# Shaping a nanobody against a bacterial isomerase

The target is the bacterial enzyme (4S)-4-hydroxy-5-phosphonooxypentane-2,3-dione isomerase. Its site combines a helical surface with a neighbouring strand.

Target sequence: MYAVTVRFEINPETADAFLDLMRQNARASVRDEPGCHQFDVCTDADRPGEVFLYEIYDDRAAFEAHLTTAHFISFEAASAPFVSDKQVQCFARVDQ

Starting nanobody: QVQLVESGGGLVQAGGSLRLSCAASGSGLYVLLWGWYRQAPGKQRELVAVINKNGSPIYADSVEGRSTISSDNAKNTVYLQLSSLKPEDTAVYYCNAQGFDLSHPYILKQYWGQGTQVTVSS

Backbone model:
């Protein structure tokens, strides 16, 4: 298993629009990508400008395939105005 | 520091062609996905084309059939060939790369170029 964590800083005033786009991407990832097993969208009401993703893939190649999907590319293009920072970290080992 | 540098923009007549280039400066970048985006005055930035490291492209509908994206991974360079240019293609074109910096191989980074102006006259 290959884990990917993403930390977003977003505009809190437009967080609902961002989260709508993110939920569509998350649902399409688990539904349409055989190599994507989990795609959690994490938020806290006390921190409305922060969104955290926890994603699980078969391997690095499956994560690389995710980056070329239509749903990911659509998300990237539409969400760009809402995001002030994005940090992506990858982990080659997941103990479950 | 990795930087993306676009070139090849300029003024061109409608119906003409243009080849944009973008090179990653600096060593140690392993690129997974190259992209070209554009932003016309008063509009949001939009996708033009992307290509993965395996050479599989995806194009926006607005440039379908009129564009070719390609990459030279040995040179860390991406190209966009535009043909049958229209005044509506007038925009600043931005290069994008997503990849791993070999000094930090566990962090996927995204890089943007400064942009190159393309102006299509009627």

The nanobody's CDR1 and CDR2 loops and its framework meet the target's helices between Arg60 and Ile73, while CDR3 also pairs with the target's strand at Val88 and Cys90. Numbering is sequential along each chain, with no antibody scheme. Swapped residues always belong to the nanobody, and the residues they touch to the target. However plausible they seem, all structures and binding effects here are computed, not measured.

## CDR3 at the strand and adjoining helix

Tyr106 makes a backbone-to-backbone hydrogen bond with the target's Cys90. What does Tyr106Arg do?

Result: Predicted affinity is about the same, so the starting design stays. Arginine keeps the bond, which needs no side-chain atoms.

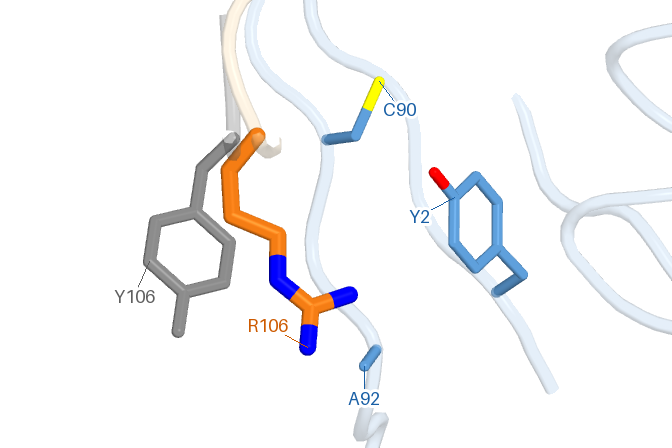
Tyr106Arg, with the old side chain in gray, the new one in orange, and target Tyr2, Cys90 and Ala92 in blue. Only one of the repeated predictions is pictured each time, with dashes for its possible hydrogen bonds; the text counts only contacts that most of the models share.

How does Tyr106Pro fare at that same link to Cys90?

Result: This variant has lower predicted affinity and no reliably modelled placement. Proline lacks a backbone amide hydrogen and restricts the chain's shape, so it probably disrupts the strand pairing.

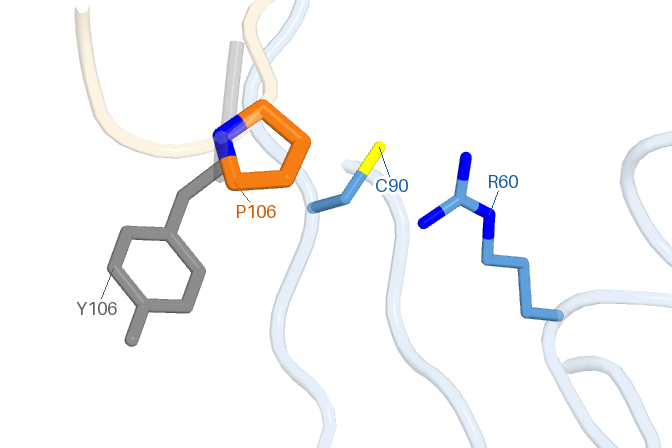
Tyr106Pro beside target Arg60 and Cys90.

Leu33 grazes the target's Leu67 and Thr68, while Phe100 rests against Arg60 and Cys90. What follows from Leu33Tyr + Phe100Gln?

Result: Predicted affinity is lower. The modelled complex is too uncertain to show new contacts, and neither swap can be blamed alone.

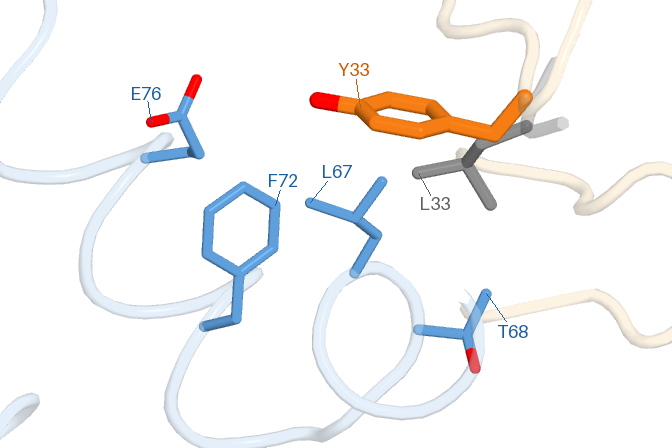
Leu33Tyr with target Leu67, Thr68, Phe72 and Glu76.

What if Phe100Trp alone changes the ring lying against Arg60 and Cys90?

Result: Predicted affinity is much higher, making this the best design so far. Tryptophan keeps both contacts, reaches Phe63 and Glu64, and hydrogen-bonds to Glu64. Its larger ring likely fills the space better while supplying an NH donor. Elsewhere, nanobody Pro105 and Gln110 gain hydrogen bonds, though Val50 and Asn52 lose their packing.

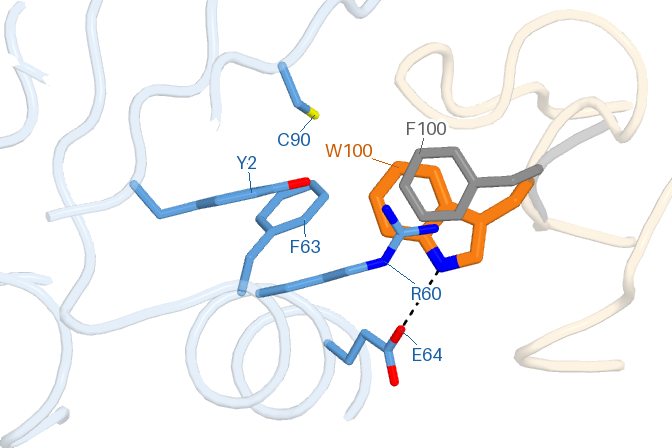
Phe100Trp among target Arg60, Phe63, Glu64 and Cys90.

With Trp100 carried forward, Tyr106 lies against the target's Gln89 as well as bonding to Cys90. What does Tyr106Asn do?

Result: The swap gives lower predicted affinity. The backbone bond survives, but the Gln89 contact goes and several others rearrange. Since arginine is tolerated in the starting design, side-chain length may matter more here than aromaticity.

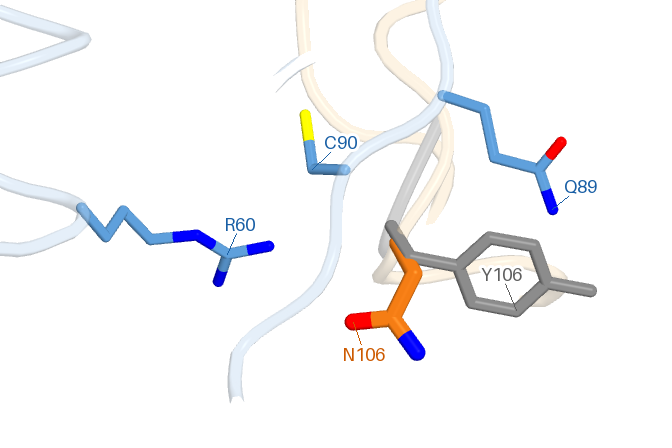
Tyr106Asn near target Arg60, Gln89 and Cys90.

Leu108 nestles against the target's Phe63, Leu67 and Val88, and its backbone bonds to that of Val88. How does Leu108Pro compare?

Result: Predicted affinity is much lower. Proline keeps only the packing against Val88, and the nanobody shifts. Leucine probably serves both as a strand partner and as a hydrophobic bridge to the helix, roles that proline fills poorly.

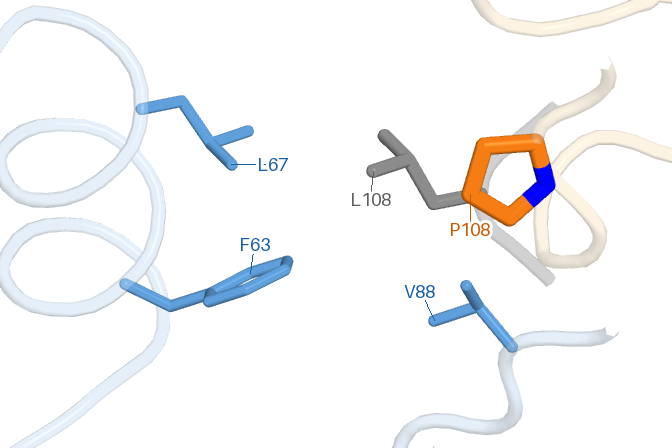
Leu108Pro with target Phe63, Leu67 and Val88.

## The loops along the helical face

Asn52 has no lasting target contact, and Gln98 leans on Phe72. What comes of Asn52Ser + Gln98Leu?

Result: Predicted affinity hardly changes, and neither swap is kept. The nanobody settles differently, with Ser52 brushing Ile73 and Leu98 against Phe72 and Glu76. Contacts gained and lost elsewhere may cancel out.

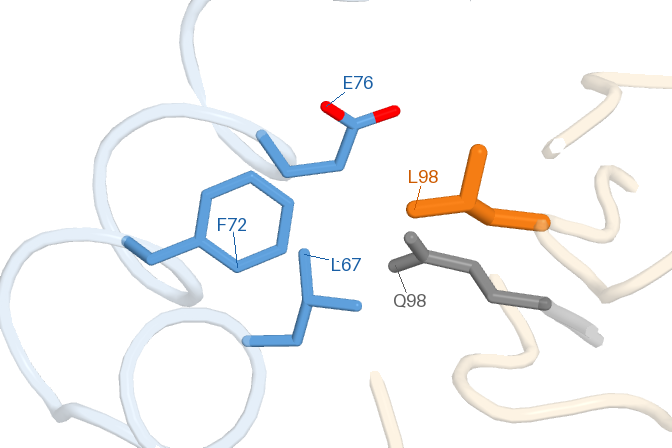
Gln98Leu near target Leu67, Phe72 and Glu76.

Trp100 touches the target's Arg60, Phe63, Glu64 and Cys90, with a hydrogen bond to Glu64. What is the effect of Trp100Tyr?

Result: Much lower predicted affinity follows. Tyrosine touches and hydrogen-bonds to Arg60 and Glu64 but loses Phe63 and Cys90, and nanobody Pro105 loses its bond to Arg60. Polar bonds apparently cannot replace the larger ring's fit.

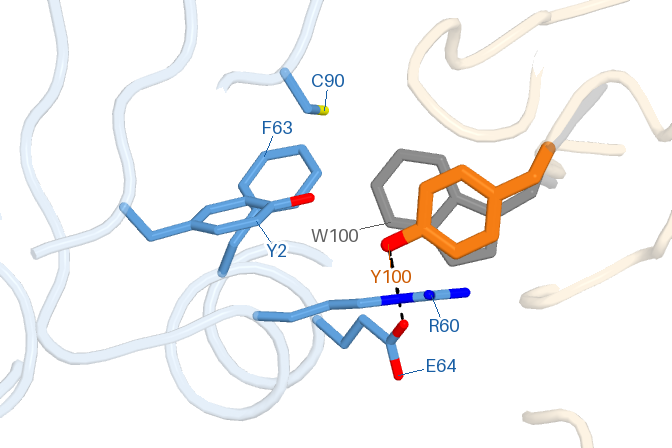
Trp100Tyr among target Arg60, Phe63, Glu64 and Cys90.

Trp100 has those same partners, and the backbone of Pro105 bonds to the target's Arg60. What about Trp100Leu + Pro105Gln?

Result: Predicted affinity is far lower. Neither new residue holds a steady contact, the nanobody moves, and its Tyr106 loses the Cys90 bond. Removing the ring and loosening the loop could both contribute.

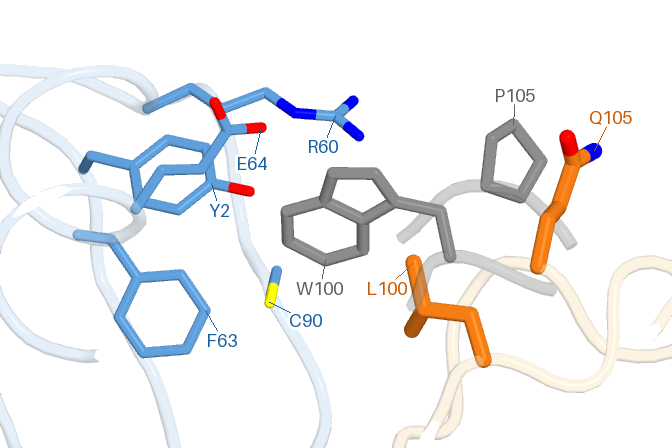
Trp100Leu + Pro105Gln with target Arg60, Phe63, Glu64 and Cys90.

## The later stretch of CDR3

Gln110 hydrogen-bonds to the target's Glu76. How does Gln110Asp fare?

Result: Predicted affinity is higher, and this variant becomes the best design so far. Aspartate lies against the target's Lys86 and forms a salt bridge with it, while nanobody Trp112 gains contact with Glu76. These gains seem to outweigh the repulsion between Asp110 and the nearby, also negative, Glu76.

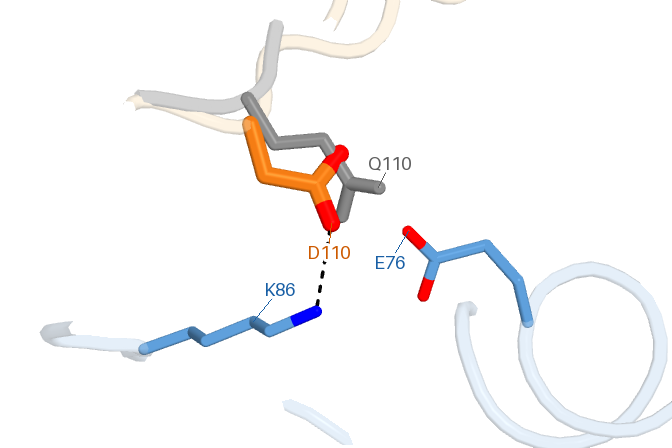
Gln110Asp with target Glu76 and Lys86.

Ile107 only skims the target's Val88. What happens with Ile107Gln?

Result: The variant's predicted affinity is much lower. Glutamine grazes Val88 and Gln89, but the nanobody shifts, and its framework residues Tyr37 and Arg45 leave the target's Ala77. The local contacts explain little; isoleucine, which favors extended backbones, may support the loop's shape.

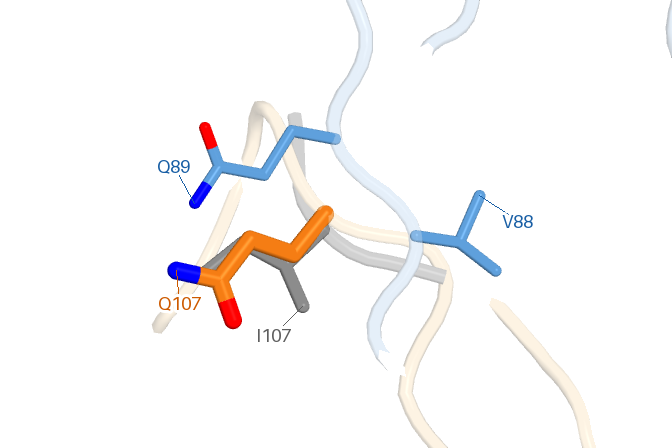
Ile107Gln beside target Val88 and Gln89.

## Around the target's Glu64, Leu67 and Thr68

Leu32 rests on the target's Glu64, which Lys53 now touches only lightly. What does Leu32Ile + Lys53Asp do?

Result: With higher predicted affinity, this becomes the best design so far. Ile32 keeps the Glu64 contact, Asp53 has no steady partner, and nanobody Leu33 takes over from Leu108 against the target's Leu67. The contacts do not clearly explain the gain, and neither swap can be credited alone.

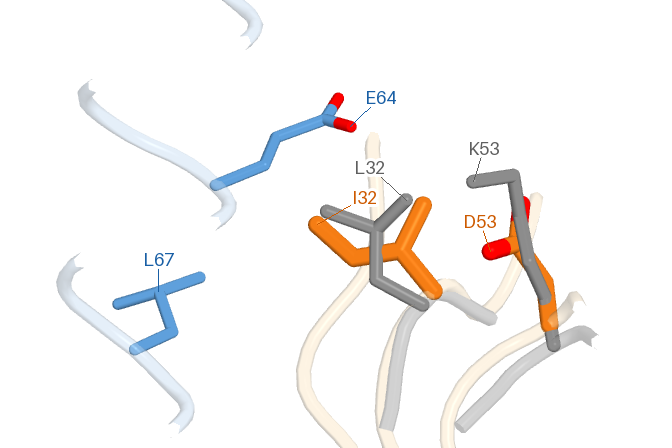
Leu32Ile + Lys53Asp near target Glu64 and Leu67.

Leu33 now sits against the target's Leu67. How does Leu33Ala compare?

Result: Predicted affinity is lower. Alanine makes no lasting contact and is probably too short to reach Leu67. Nanobody Leu108 returns to that residue, apparently without making up the loss.

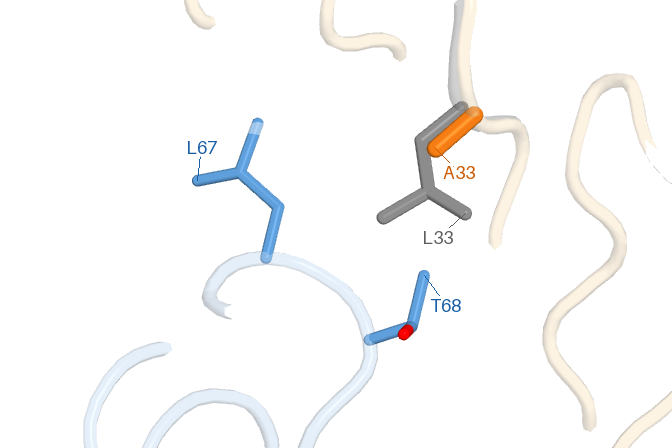
Leu33Ala beside target Leu67 and Thr68.

Gln98 still leans on the target's Phe72. What does Gln98Leu do by itself?

Result: Here predicted affinity is lower, although leucine touches both Leu67 and Phe72. The contacts do not explain this. The earlier neutral variant includes Asn52Ser and has a different background, either of which could account for the difference.

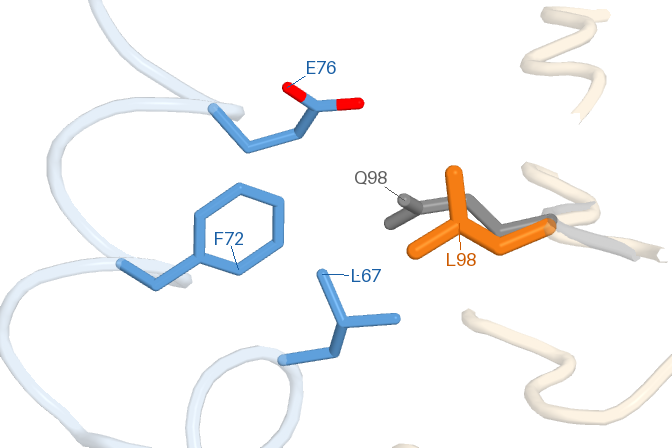
Gln98Leu with target Leu67, Phe72 and Glu76.

What if Leu33Asp replaces the leucine that meets the target's Leu67?

Result: Predicted affinity is far lower. Aspartate only brushes Leu67 and Thr68, and nanobody Tyr106 and Asp110 lose packing against the strand. A charged group is likely a poor partner for hydrophobic Leu67.

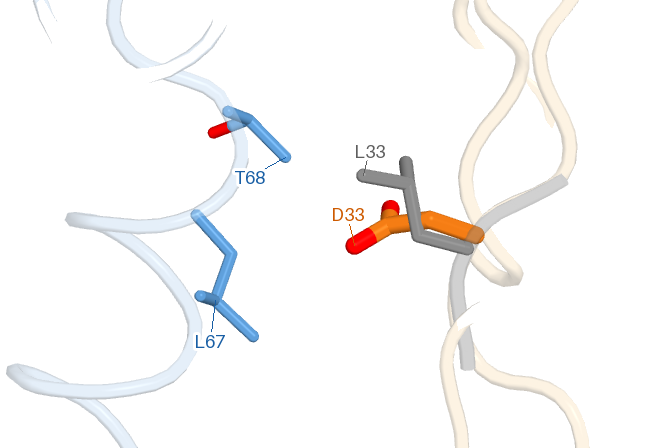
Leu33Asp near target Leu67 and Thr68.

Ile58 lies against the target's Thr68. What follows from Ile58Thr?

Result: Predicted affinity is essentially unchanged, and Ile58 stays. Threonine holds no steady contact, while nanobody Val50 meets the target's Ile73 and Leu108 regains Leu67. The lost contact is probably minor or compensated.

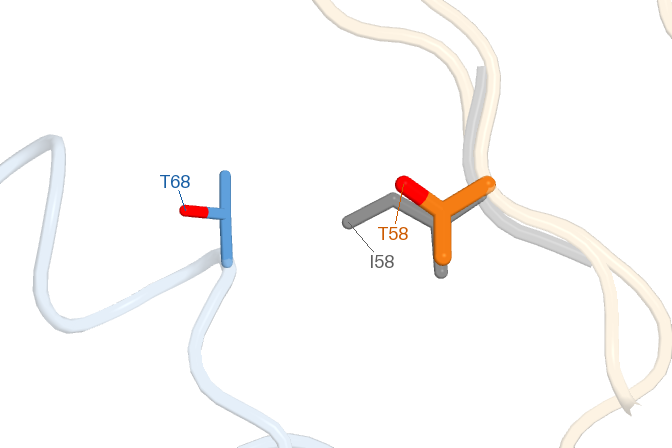
Ile58Thr beside target Thr68.

How does Leu33Trp fare in place of the leucine resting on the target's Leu67?

Result: It gives much lower predicted affinity. Tryptophan lies against Thr68 instead of Leu67. Together with the alanine and aspartate variants, this suggests that the position needs a nonpolar side chain of about leucine's size.

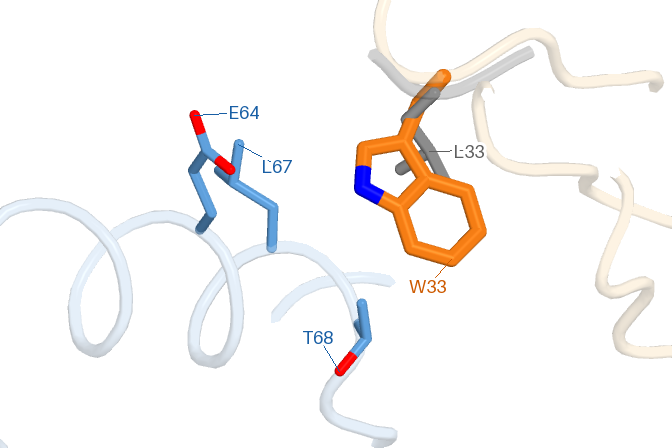
Leu33Trp with target Glu64, Leu67 and Thr68.

## The whole interface

The best design overall carries Leu32Ile + Lys53Asp + Phe100Trp + Gln110Asp, and its predicted affinity is much higher than that of the start. Its interface is modelled with confidence.

Final nanobody: QVQLVESGGGLVQAGGSLRLSCAASGSGLYVILWGWYRQAPGKQRELVAVINDNGSPIYADSVEGRSTISSDNAKNTVYLQLSSLKPEDTAVYYCNAQGWDLSHPYILKDYWGQGTQVTVSS

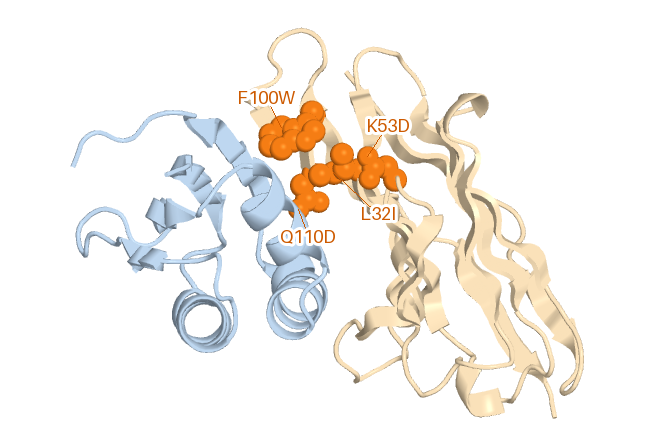
The final complex, with the target in pale blue, the nanobody in pale orange, and side chains that differ from the start as orange spheres.

The predictions favor a binder anchored by CDR3. Position 100 wants tryptophan, which spans the target's Arg60, Phe63 and Cys90 and hydrogen-bonds to Glu64. Positions 106 and 108 need backbones able to pair with the target's strand, with a long side chain at 106, leucine at 108 and isoleucine between them. Aspartate at 110 suits the target's Lys86.

Along the helices, the predictions favor Leu33 against the target's Leu67, Gln98 against Phe72, and Ile32 together with Asp53. Position 58 accepts either isoleucine or threonine. Framework residues Tyr37, Arg45, Leu47 and Trp112 also pack against the target, though no variant tests them.

The predictions argue against proline at 106 or 108, a smaller ring at 100, asparagine at 106, glutamine at 107, and a tiny, acidic or very bulky side chain at 33.